Client: The target is an acyl-coenzyme A thioesterase 13-like protein from Atheta coriaria, or possibly one domain of it, and the binder is a 76-residue minibinder.

Target sequence: MAATTKAVSAIRNYLKNCSGFESILKNIKIISAGNGTCLAEYKVEQNATNVLGSLHGGFTATLVDATSTYALYCDQDEITPSVSLDMHMTYMKAANLGDEILIDAKTMRAGKNLAYLRVEVKNKQTGDLLAQALHTRFLLSEKSY

Starting binder: MSERKLDQIARILARADGRPYLPFELAMALGEVTKEEFRDHPRLQRVVREYYDRHGDDLPPQHAAVLRQLLAQADQ

Here is the predicted structure of the unmutated complex.
Amino acid sequence: MAATTKAVSAIRNYLKNCSGFESILKNIKIISAGNGTCLAEYKVEQNATNVLGSLHGGFTATLVDATSTYALYCDQDEITPSVSLDMHMTYMKAANLGDEILIDAKTMRAGKNLAYLRVEVKNKQTGDLLAQALHTRFLLSEKSY
Amino acid sequence: MSERKLDQIARILARADGRPYLPFELAMALGEVTKEEFRDHPRLQRVVREYYDRHGDDLPPQHAAVLRQLLAQADQ
């Protein structure tokens, strides 16, 4: 409980202070984070939509990248910097302006050199699966930094 | 947070002294350091202040903010 509360607070504070590209995520709400997972909520805003009013696929990928990185942080006992190796997105259903979505990221396995994360994006009200992703991250040794 | 992890943070920051950036995971770990933990860890206090004094102007705003918040807690 306390460790989960600290992680949520740290992530929220980090996002609050973002500028540049990461600031597009400033309005996500971190619901829980800990034990290799991160659950976030986002209400689809105008700046995240394409010309048809649907959530932009690139914005969805950014949500996946960020929340899975937070999930991995919550899986590692020691500080273990990492970088993206690949991300595979599958888009199943559109989210529209004003929809509330849940982004549920989980660490599936973290080995010595690689971590595998899964993310599901769902409509909060209907439960519909909107997208899912697999994210592989390369774990950097402490010696490298 | 364990003493071992606080020591790891200090060690990584001391080694990163020549680089004006923080890995995300280090920034998050710094953000989880409590007021009491920071107060009770003189080495970490020294390393954070030295790093911030040297690189604070060159850091991304979100990273600089984490360090400023820690240092402000120590001054209370």

Where does the binder sit?

Consultant: Its helix 2 lies against a helical patch of the target that includes Tyr14, Tyr70 and Tyr73. Helix 1 meets the target loops carrying Ile79 and Glu142, and helix 5 sits by target Asn13, Asn17 and Ser19. Nothing here is measured in a lab: the structures and the effect of each change are computed.

Client: Each variant mutates the parent sequence, meaning the best binder so far, and is compared with it. What about Gln69Ile in helix 5, where the glutamine hydrogen-bonds to target Asn13?

Consultant: It is predicted to bind much worse, and no reliable complex emerges. Isoleucine cannot make that side-chain hydrogen bond, which suggests this edge of the site needs a polar partner.

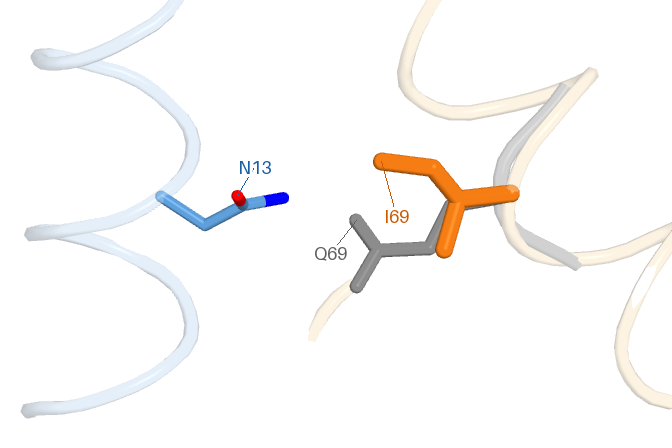
Gln69Ile laid onto the parent's pose near target Asn13, with the old side chain gray, the new one orange and target residues blue. In every panel, a dashed line is a polar contact in that particular model; only those that persist from model to model count as bonds in the text.

Client: And Ile12Met in helix 1? The isoleucine rests against target Ile79 and Glu142.

Consultant: This variant is predicted to bind much better and becomes the parent sequence. Met12 keeps both contacts, reaches target Pro81 and Tyr145, and hydrogen-bonds to Tyr145 through a backbone atom. Binder Lys5 also settles against target Ile79. A longer, unbranched side chain probably fits better between these two loops.

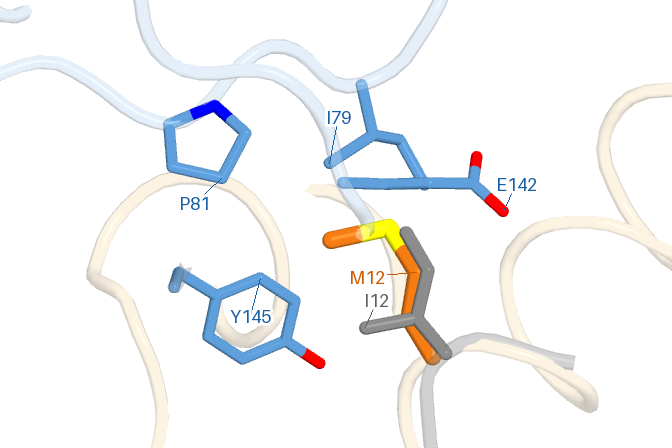
Ile12Met with target Ile79, Pro81, Glu142 and Tyr145.

Client: Take Lys5Tyr, Arg15Tyr, Ala29Met and Pro61Thr together. Lys5 and Ala29 touch target Ile79, and Ala29's backbone bonds to Tyr73. Arg15 pairs with target Glu142 and touches Lys143, while Pro61 meets Ser19.

Consultant: The prediction is much worse binding, with no dependable pose. Losing a salt bridge or crowding the space around Ala29 could each contribute.

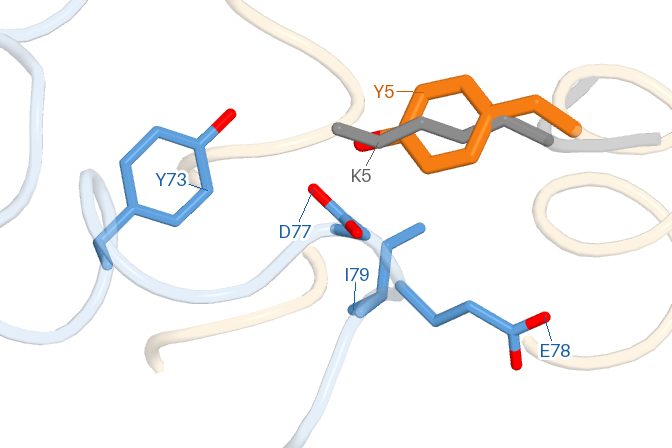
Lys5Tyr on the parent's pose, with target Tyr73, Asp77, Glu78 and Ile79.

Client: What about Arg11Tyr, Leu13Val, Phe24Gln and Glu32Met? Arg11 forms a salt bridge with target Glu142, and Leu13 grazes Tyr145. Phe24 sits against target Tyr14, Thr69 and Tyr70, while Glu32 touches Lys6 and hydrogen-bonds to Ala7 and Tyr73.

Consultant: Together they are predicted to bind much worse. Gln24 only skims the target, Met32 loses the hydrogen bonds, and Tyr11 offers target Glu142 a neutral hydrogen bond instead of a charge. Val13 makes no lasting contact. Both the aromatic packing and the polar anchors suffer, so either may matter.

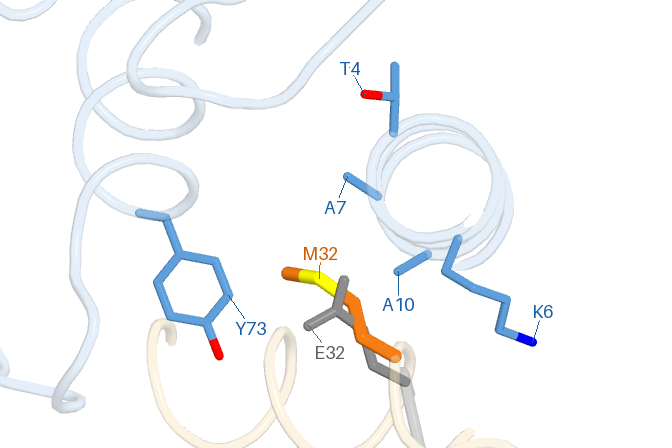
Glu32Met with target Thr4, Lys6, Ala7, Ala10 and Tyr73.

Client: Consider Lys5Glu, Phe24Tyr, Pro61Leu and His63Gln. On the target, Lys5 touches Ile79, Phe24 the Tyr14 patch and Pro61 Ser19, while His63 brushes Tyr14.

Consultant: Binding is expected to be much worse, and the complex is uncertain. Glu5 would put negative charge near target Asp77 and Glu78, and Tyr24 might bury a hydroxyl, but neither is tested alone.

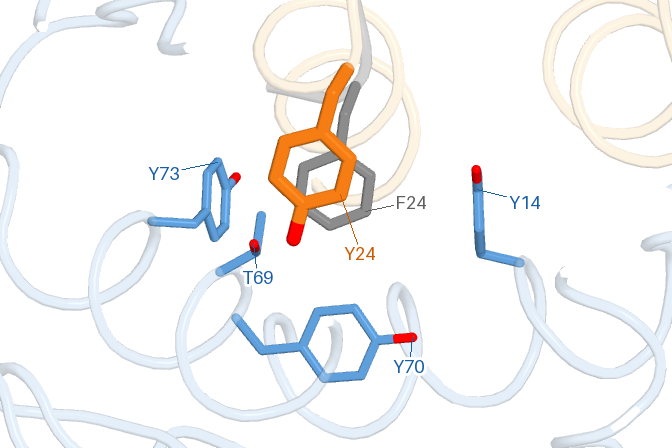
Phe24Tyr on the parent's pose, with target Tyr14, Thr69, Tyr70 and Tyr73.

Client: How about Met28Leu, Glu36Asp, Glu50Arg and Pro61Gly? Met28, in helix 2, lies against target Ala10, Ile11, Tyr14 and Tyr73, and Pro61 against Ser19. Neither glutamate makes steady contact.

Consultant: This variant is predicted to bind better, so all four mutations enter the parent sequence. Leu28 keeps its target partners except Ala10, while Asp36 and Arg50 stay off the interface. Gly61's backbone now hydrogen-bonds to target Ser19, as does binder Gln62. Glycine may let helix 5 approach that loop more closely, though the credit belongs to the set.

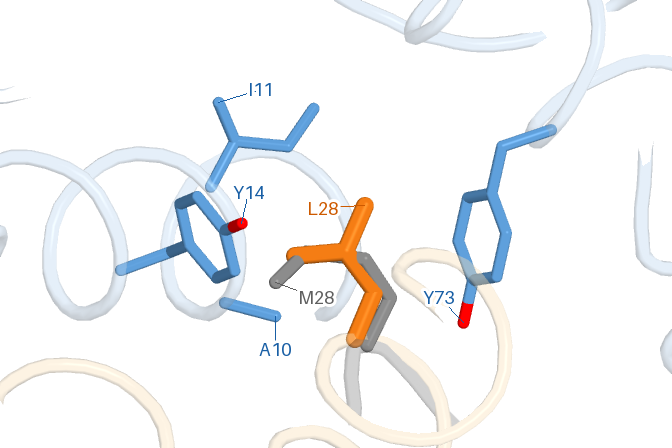
Met28Leu with target Ala10, Ile11, Tyr14 and Tyr73.

Client: Suppose we combine Lys5Arg, Pro60Met, Gly61Ala and Gln62Glu. Lys5 bonds to target Asp77's backbone and touches Ile79, Pro60 grazes Ser19, and Gly61 bonds to it. Gln62 lies on target Tyr14 and Cys18 and hydrogen-bonds to Asn17, Ser19 and Glu22.

Consultant: Much worse binding is predicted. Arg5 adds a bond to target Tyr73, but Met60 loses contact and Ala61 loses the Ser19 bond. Glu62 still bonds to target Ser19, but not to Asn17 or Glu22, whose negative charge may repel it.

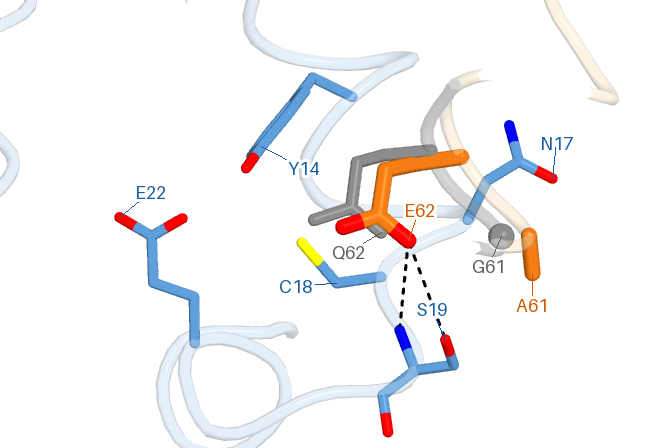
Gln62Glu and Gly61Ala with target Tyr14, Asn17, Cys18, Ser19 and Glu22.

Client: What does Ala16Leu do? That helix 1 alanine has no steady target contact.

Consultant: It is predicted to bind much worse. Leu16 has no steady contact either, yet binder Gln8 stops packing against target Glu142 and Gly61 loses its Ser19 bond. Direct contacts don't explain this, though the extra bulk may shift the binder's helices.

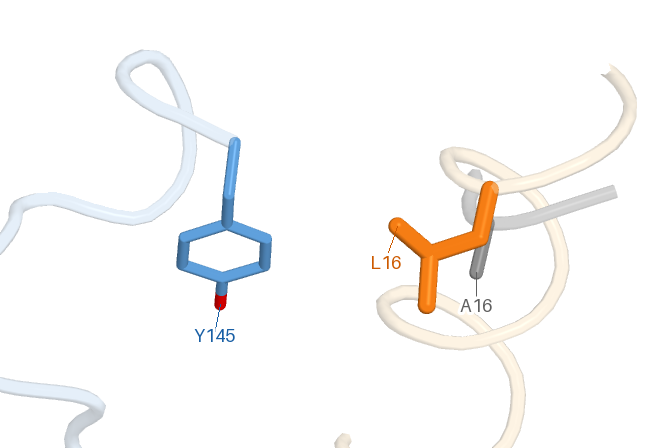
Ala16Leu with target Tyr145.

Client: And Leu22Met, in the loop before helix 2? The leucine also lacks a steady target contact.

Consultant: Predicted binding is essentially unchanged, and the parent keeps leucine. Met22 likewise stays off the target, so a similar hydrophobic residue seems tolerated.

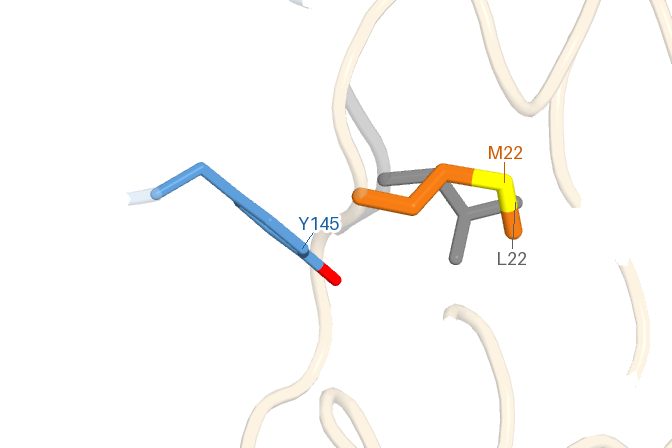
Leu22Met with target Tyr145.

Client: What happens with Lys5Arg, Pro23Phe, Ala29Tyr and Glu32Asp? On the target, Lys5 meets Asp77 and Ile79, Pro23 meets Pro81 and Tyr145, Ala29 meets Tyr73 and Ile79, and Glu32 bonds to Lys6, Ala7 and Tyr73.

Consultant: The variant is predicted to bind much worse and finds no convincing pose. The new rings may overfill tight spaces, and aspartate may be too short for Glu32's bonds.

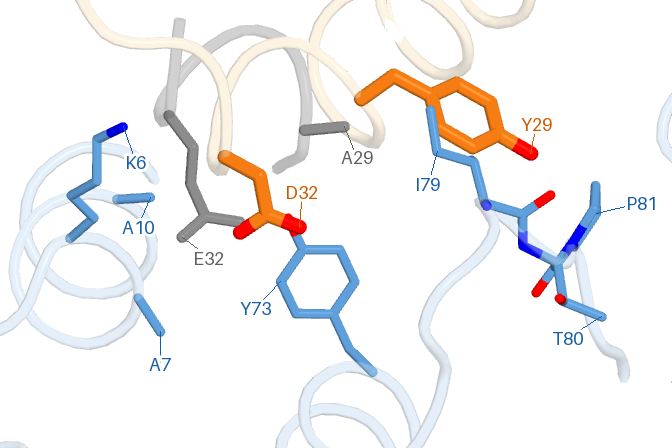
Glu32Asp and Ala29Tyr on the parent's pose, with target Lys6, Ala7, Ala10, Tyr73, Ile79, Thr80 and Pro81.

Client: Take Ile9Leu, Met12Leu, Leu26Glu and Ala29Gln. All four original residues touch target Ile79, Leu26 only faintly. Met12 also reaches target Pro81 and Glu142, and Ala29 bonds to Tyr73.

Consultant: These are predicted to bind much worse, with no trustworthy complex. They reshape the nonpolar surroundings of target Ile79 and add polar groups there, which plausibly spoils the packing.

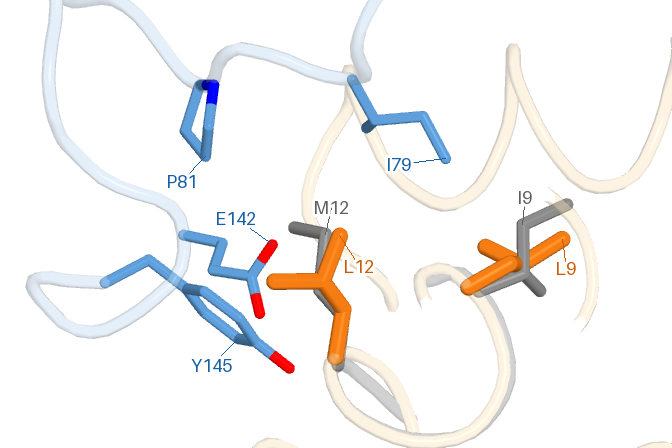
Met12Leu and Ile9Leu on the parent's pose, with target Ile79, Pro81, Glu142 and Tyr145.

Client: And Ile9Leu with Arg11His, Arg15Met and Gln62Asp? On the target, Ile9 touches Ile79, Arg11 pairs with Glu142, Arg15 touches Lys143, and Gln62 contacts Tyr14, Asn17 through Ser19, and Glu22.

Consultant: The outcome is much worse predicted binding. Leu9 keeps its contact, but His11 reduces the salt bridge to a hydrogen bond, Met15 disengages, and binder Gln8 and Met12 lose target Glu142. Asp62 only packs against target Asn17 and Cys18. Both flanks of the interface appear to loosen.

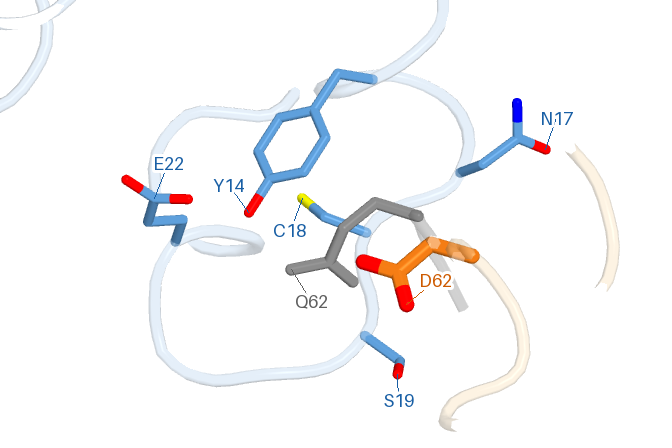
Gln62Asp with target Tyr14, Asn17, Cys18, Ser19 and Glu22.

Client: What about Arg19Gln? This loop arginine just brushes target Tyr145.

Consultant: It is predicted to bind worse. Gln19 makes no steady contact. So faint a contact explains little, though arginine's reach or charge may help near the target's C-terminus.

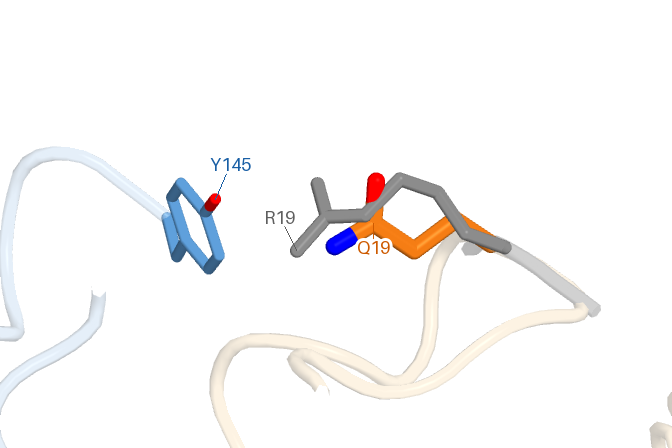
Arg19Gln with target Tyr145.

Client: Consider Leu13Tyr, Pro23Phe, Glu37Tyr and Gln69Ser. Leu13 has no steady contact. On the target, Pro23 rests on Pro81 and Tyr145, Glu37 grazes Lys6, and Gln69 bonds to Asn13.

Consultant: Predicted binding is much worse, and the pose is unresolved. Serine is polar but may not reach target Asn13, and replacing Pro23 could disturb the entry into helix 2.

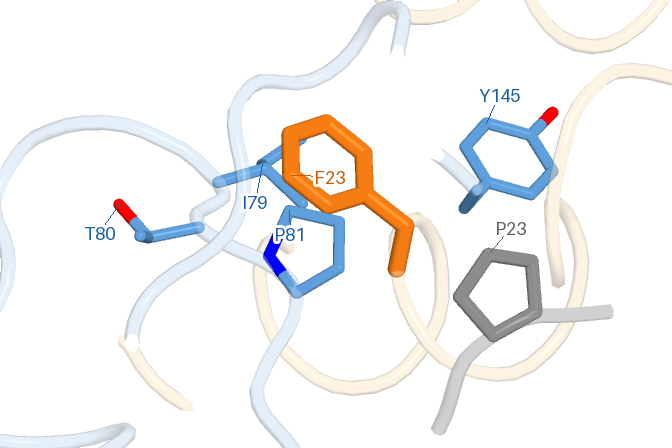
Pro23Phe on the parent's pose, with target Ile79, Thr80, Pro81 and Tyr145.

Client: How do Leu13Ile, Phe24Trp, Gln62Glu and Ala65Gly fare? Leu13 is off the interface. On the target, Phe24 meets Tyr14, Thr69 and Tyr70, Gln62 bonds to Asn17, Ser19 and Glu22, and Ala65 touches Asn17.

Consultant: They are predicted to bind worse. Trp24 trades target Tyr70 for Glu22, Glu62 loses its Glu22 bond, Gly65 hardly reaches Asn17, and Ile13 stays clear. Several small losses probably add up.

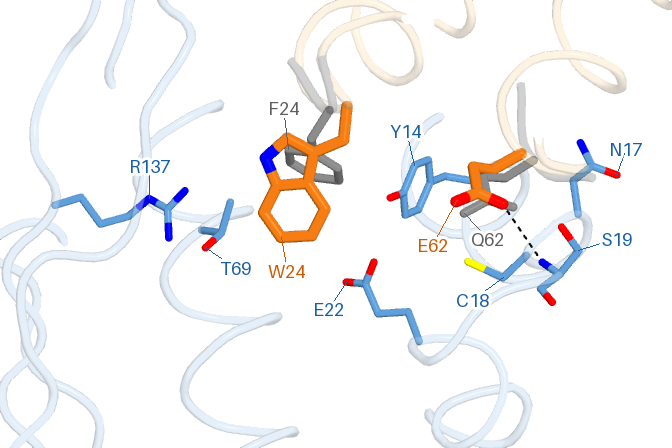
Gln62Glu and Phe24Trp with target Tyr14, Asn17, Cys18, Ser19, Glu22, Thr69 and Arg137.

Client: And Gln62Ala alone? The glutamine lies on target Tyr14 and Cys18, besides bonding to Asn17, Ser19 and Glu22.

Consultant: Worse binding is predicted. Ala62 retains the packing and the backbone bond to target Asn17, but the Ser19 and Glu22 bonds disappear, along with binder Gly61's bond to Ser19. This suggests the glutamine's amide helps fasten helix 5.

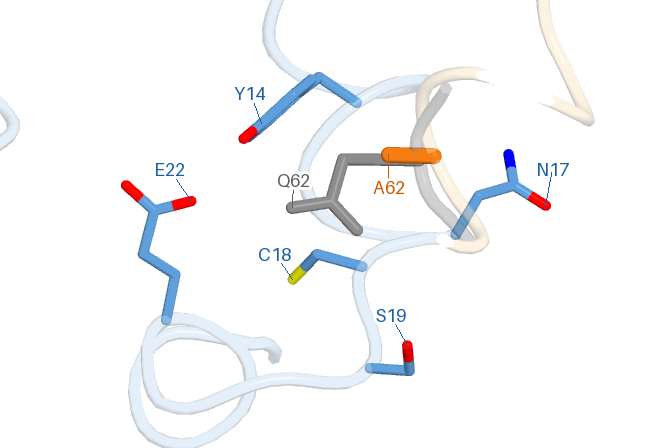
Gln62Ala with target Tyr14, Asn17, Cys18, Ser19 and Glu22.

Client: What about Phe24Leu, Leu28Phe, Pro60Val and Gln62Val? Phe24, Leu28 and Gln62 all lie against target Tyr14, Leu28 also meets Ile11 and Tyr73, and Pro60 grazes Ser19.

Consultant: This set is predicted to bind much worse, without a credible pose. Moving the ring from position 24 to 28 may misfit the tyrosine patch, and valine cannot supply Gln62's side-chain bonds.

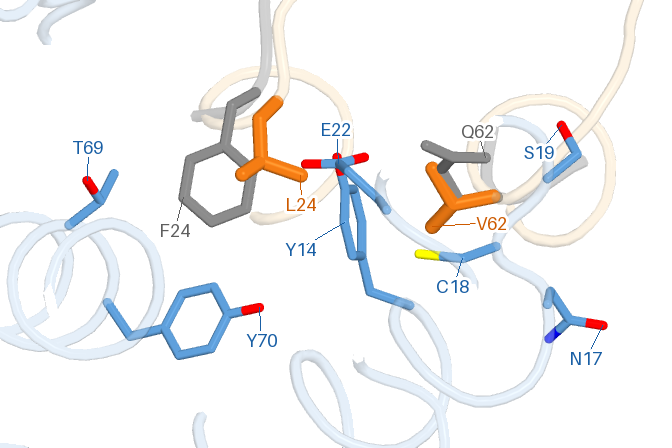
Gln62Val and Phe24Leu on the parent's pose, with target Tyr14, Asn17, Cys18, Ser19, Glu22, Thr69 and Tyr70.

Client: Take Gln8Arg, Leu26Trp, Glu32Gln and Glu37Gln. On the target, Gln8 bonds to Ile79 and Glu142, Leu26 grazes Ile79, Glu32 bonds to Lys6, Ala7 and Tyr73, and Glu37 brushes Lys6.

Consultant: The variant is expected to bind much worse. Arg8 bonds to target Thr80 and Trp26 to Ile79, while Gln32 shifts toward Cys74 and Asp75 and Gln37 disengages. Binder Arg11 loses its salt bridge and Met12 loses target Pro81. The new contacts seem not to compensate for those they displace.

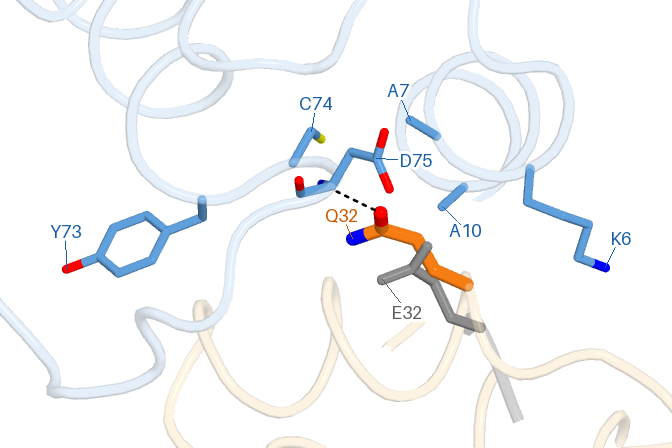
Glu32Gln with target Lys6, Ala7, Ala10, Tyr73, Cys74 and Asp75.

Client: And Gln8Met, Arg11Gln, Ala16Glu and Glu32Phe? Gln8 and Arg11 hold target Glu142, Gln8 also bonds to Ile79, Ala16 makes no steady contact, and Glu32 bonds to Lys6, Ala7 and Tyr73.

Consultant: Binding is predicted to be much worse, and no reliable pose forms. Stripping polar anchors from both helices 1 and 2 is a likely cause, and position 16 also grows.

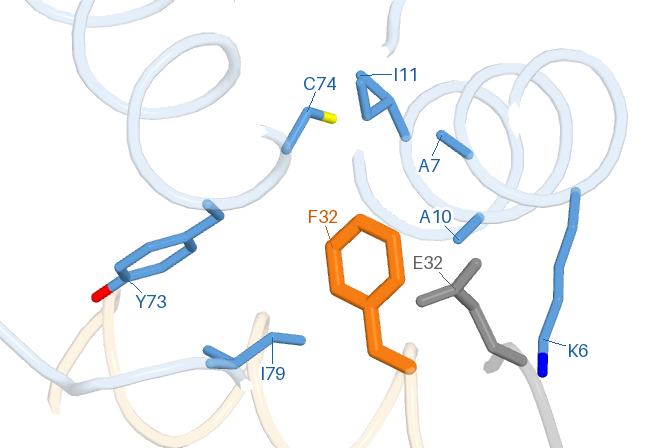
Glu32Phe on the parent's pose, with target Lys6, Ala7, Ala10, Ile11, Tyr73, Cys74 and Ile79.

Client: Which design comes out best overall?

Consultant: The one carrying Ile12Met, Met28Leu, Glu36Asp, Glu50Arg and Pro61Gly. It is predicted to bind much better than the start, and its modelled interface is confident.

Final binder: MSERKLDQIARMLARADGRPYLPFELALALGEVTKDEFRDHPRLQRVVRRYYDRHGDDLPGQHAAVLRQLLAQADQ

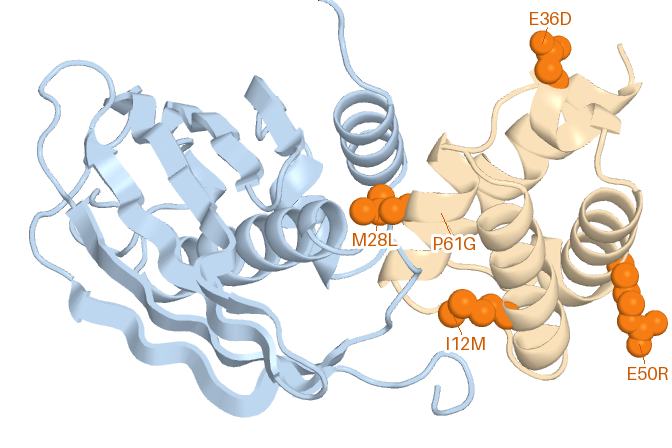
The final complex, with the target pale blue, the binder pale orange and side chains that differ from the start as orange spheres.

Client: So what does this target want from a binder?

Consultant: The predictions favor a nonpolar center with polar anchors around it. Binder Phe24 and Leu28 cover the target's tyrosine patch, while Ile9, a small Ala29 and a flexible Met12 surround target Ile79, with Met12 reaching Pro81. Binder Glu32 bonds to target Ala7 and Tyr73, Gln8 and Arg11 hold Glu142, and Glu25, never varied, bonds to Ser82. Helix 5 favors glycine at 61 and long, neutral amides at 62 and 69, facing target Ser19, Glu22 and Asn13.

Single mutations support Met12, Gln62, Gln69, Ala16 and Arg19, while the other preferences are less certain. The predictions argue against bulk at binder positions 16, 23 and 29, an acid near target Glu22, and trading the polar anchors for hydrophobic side chains.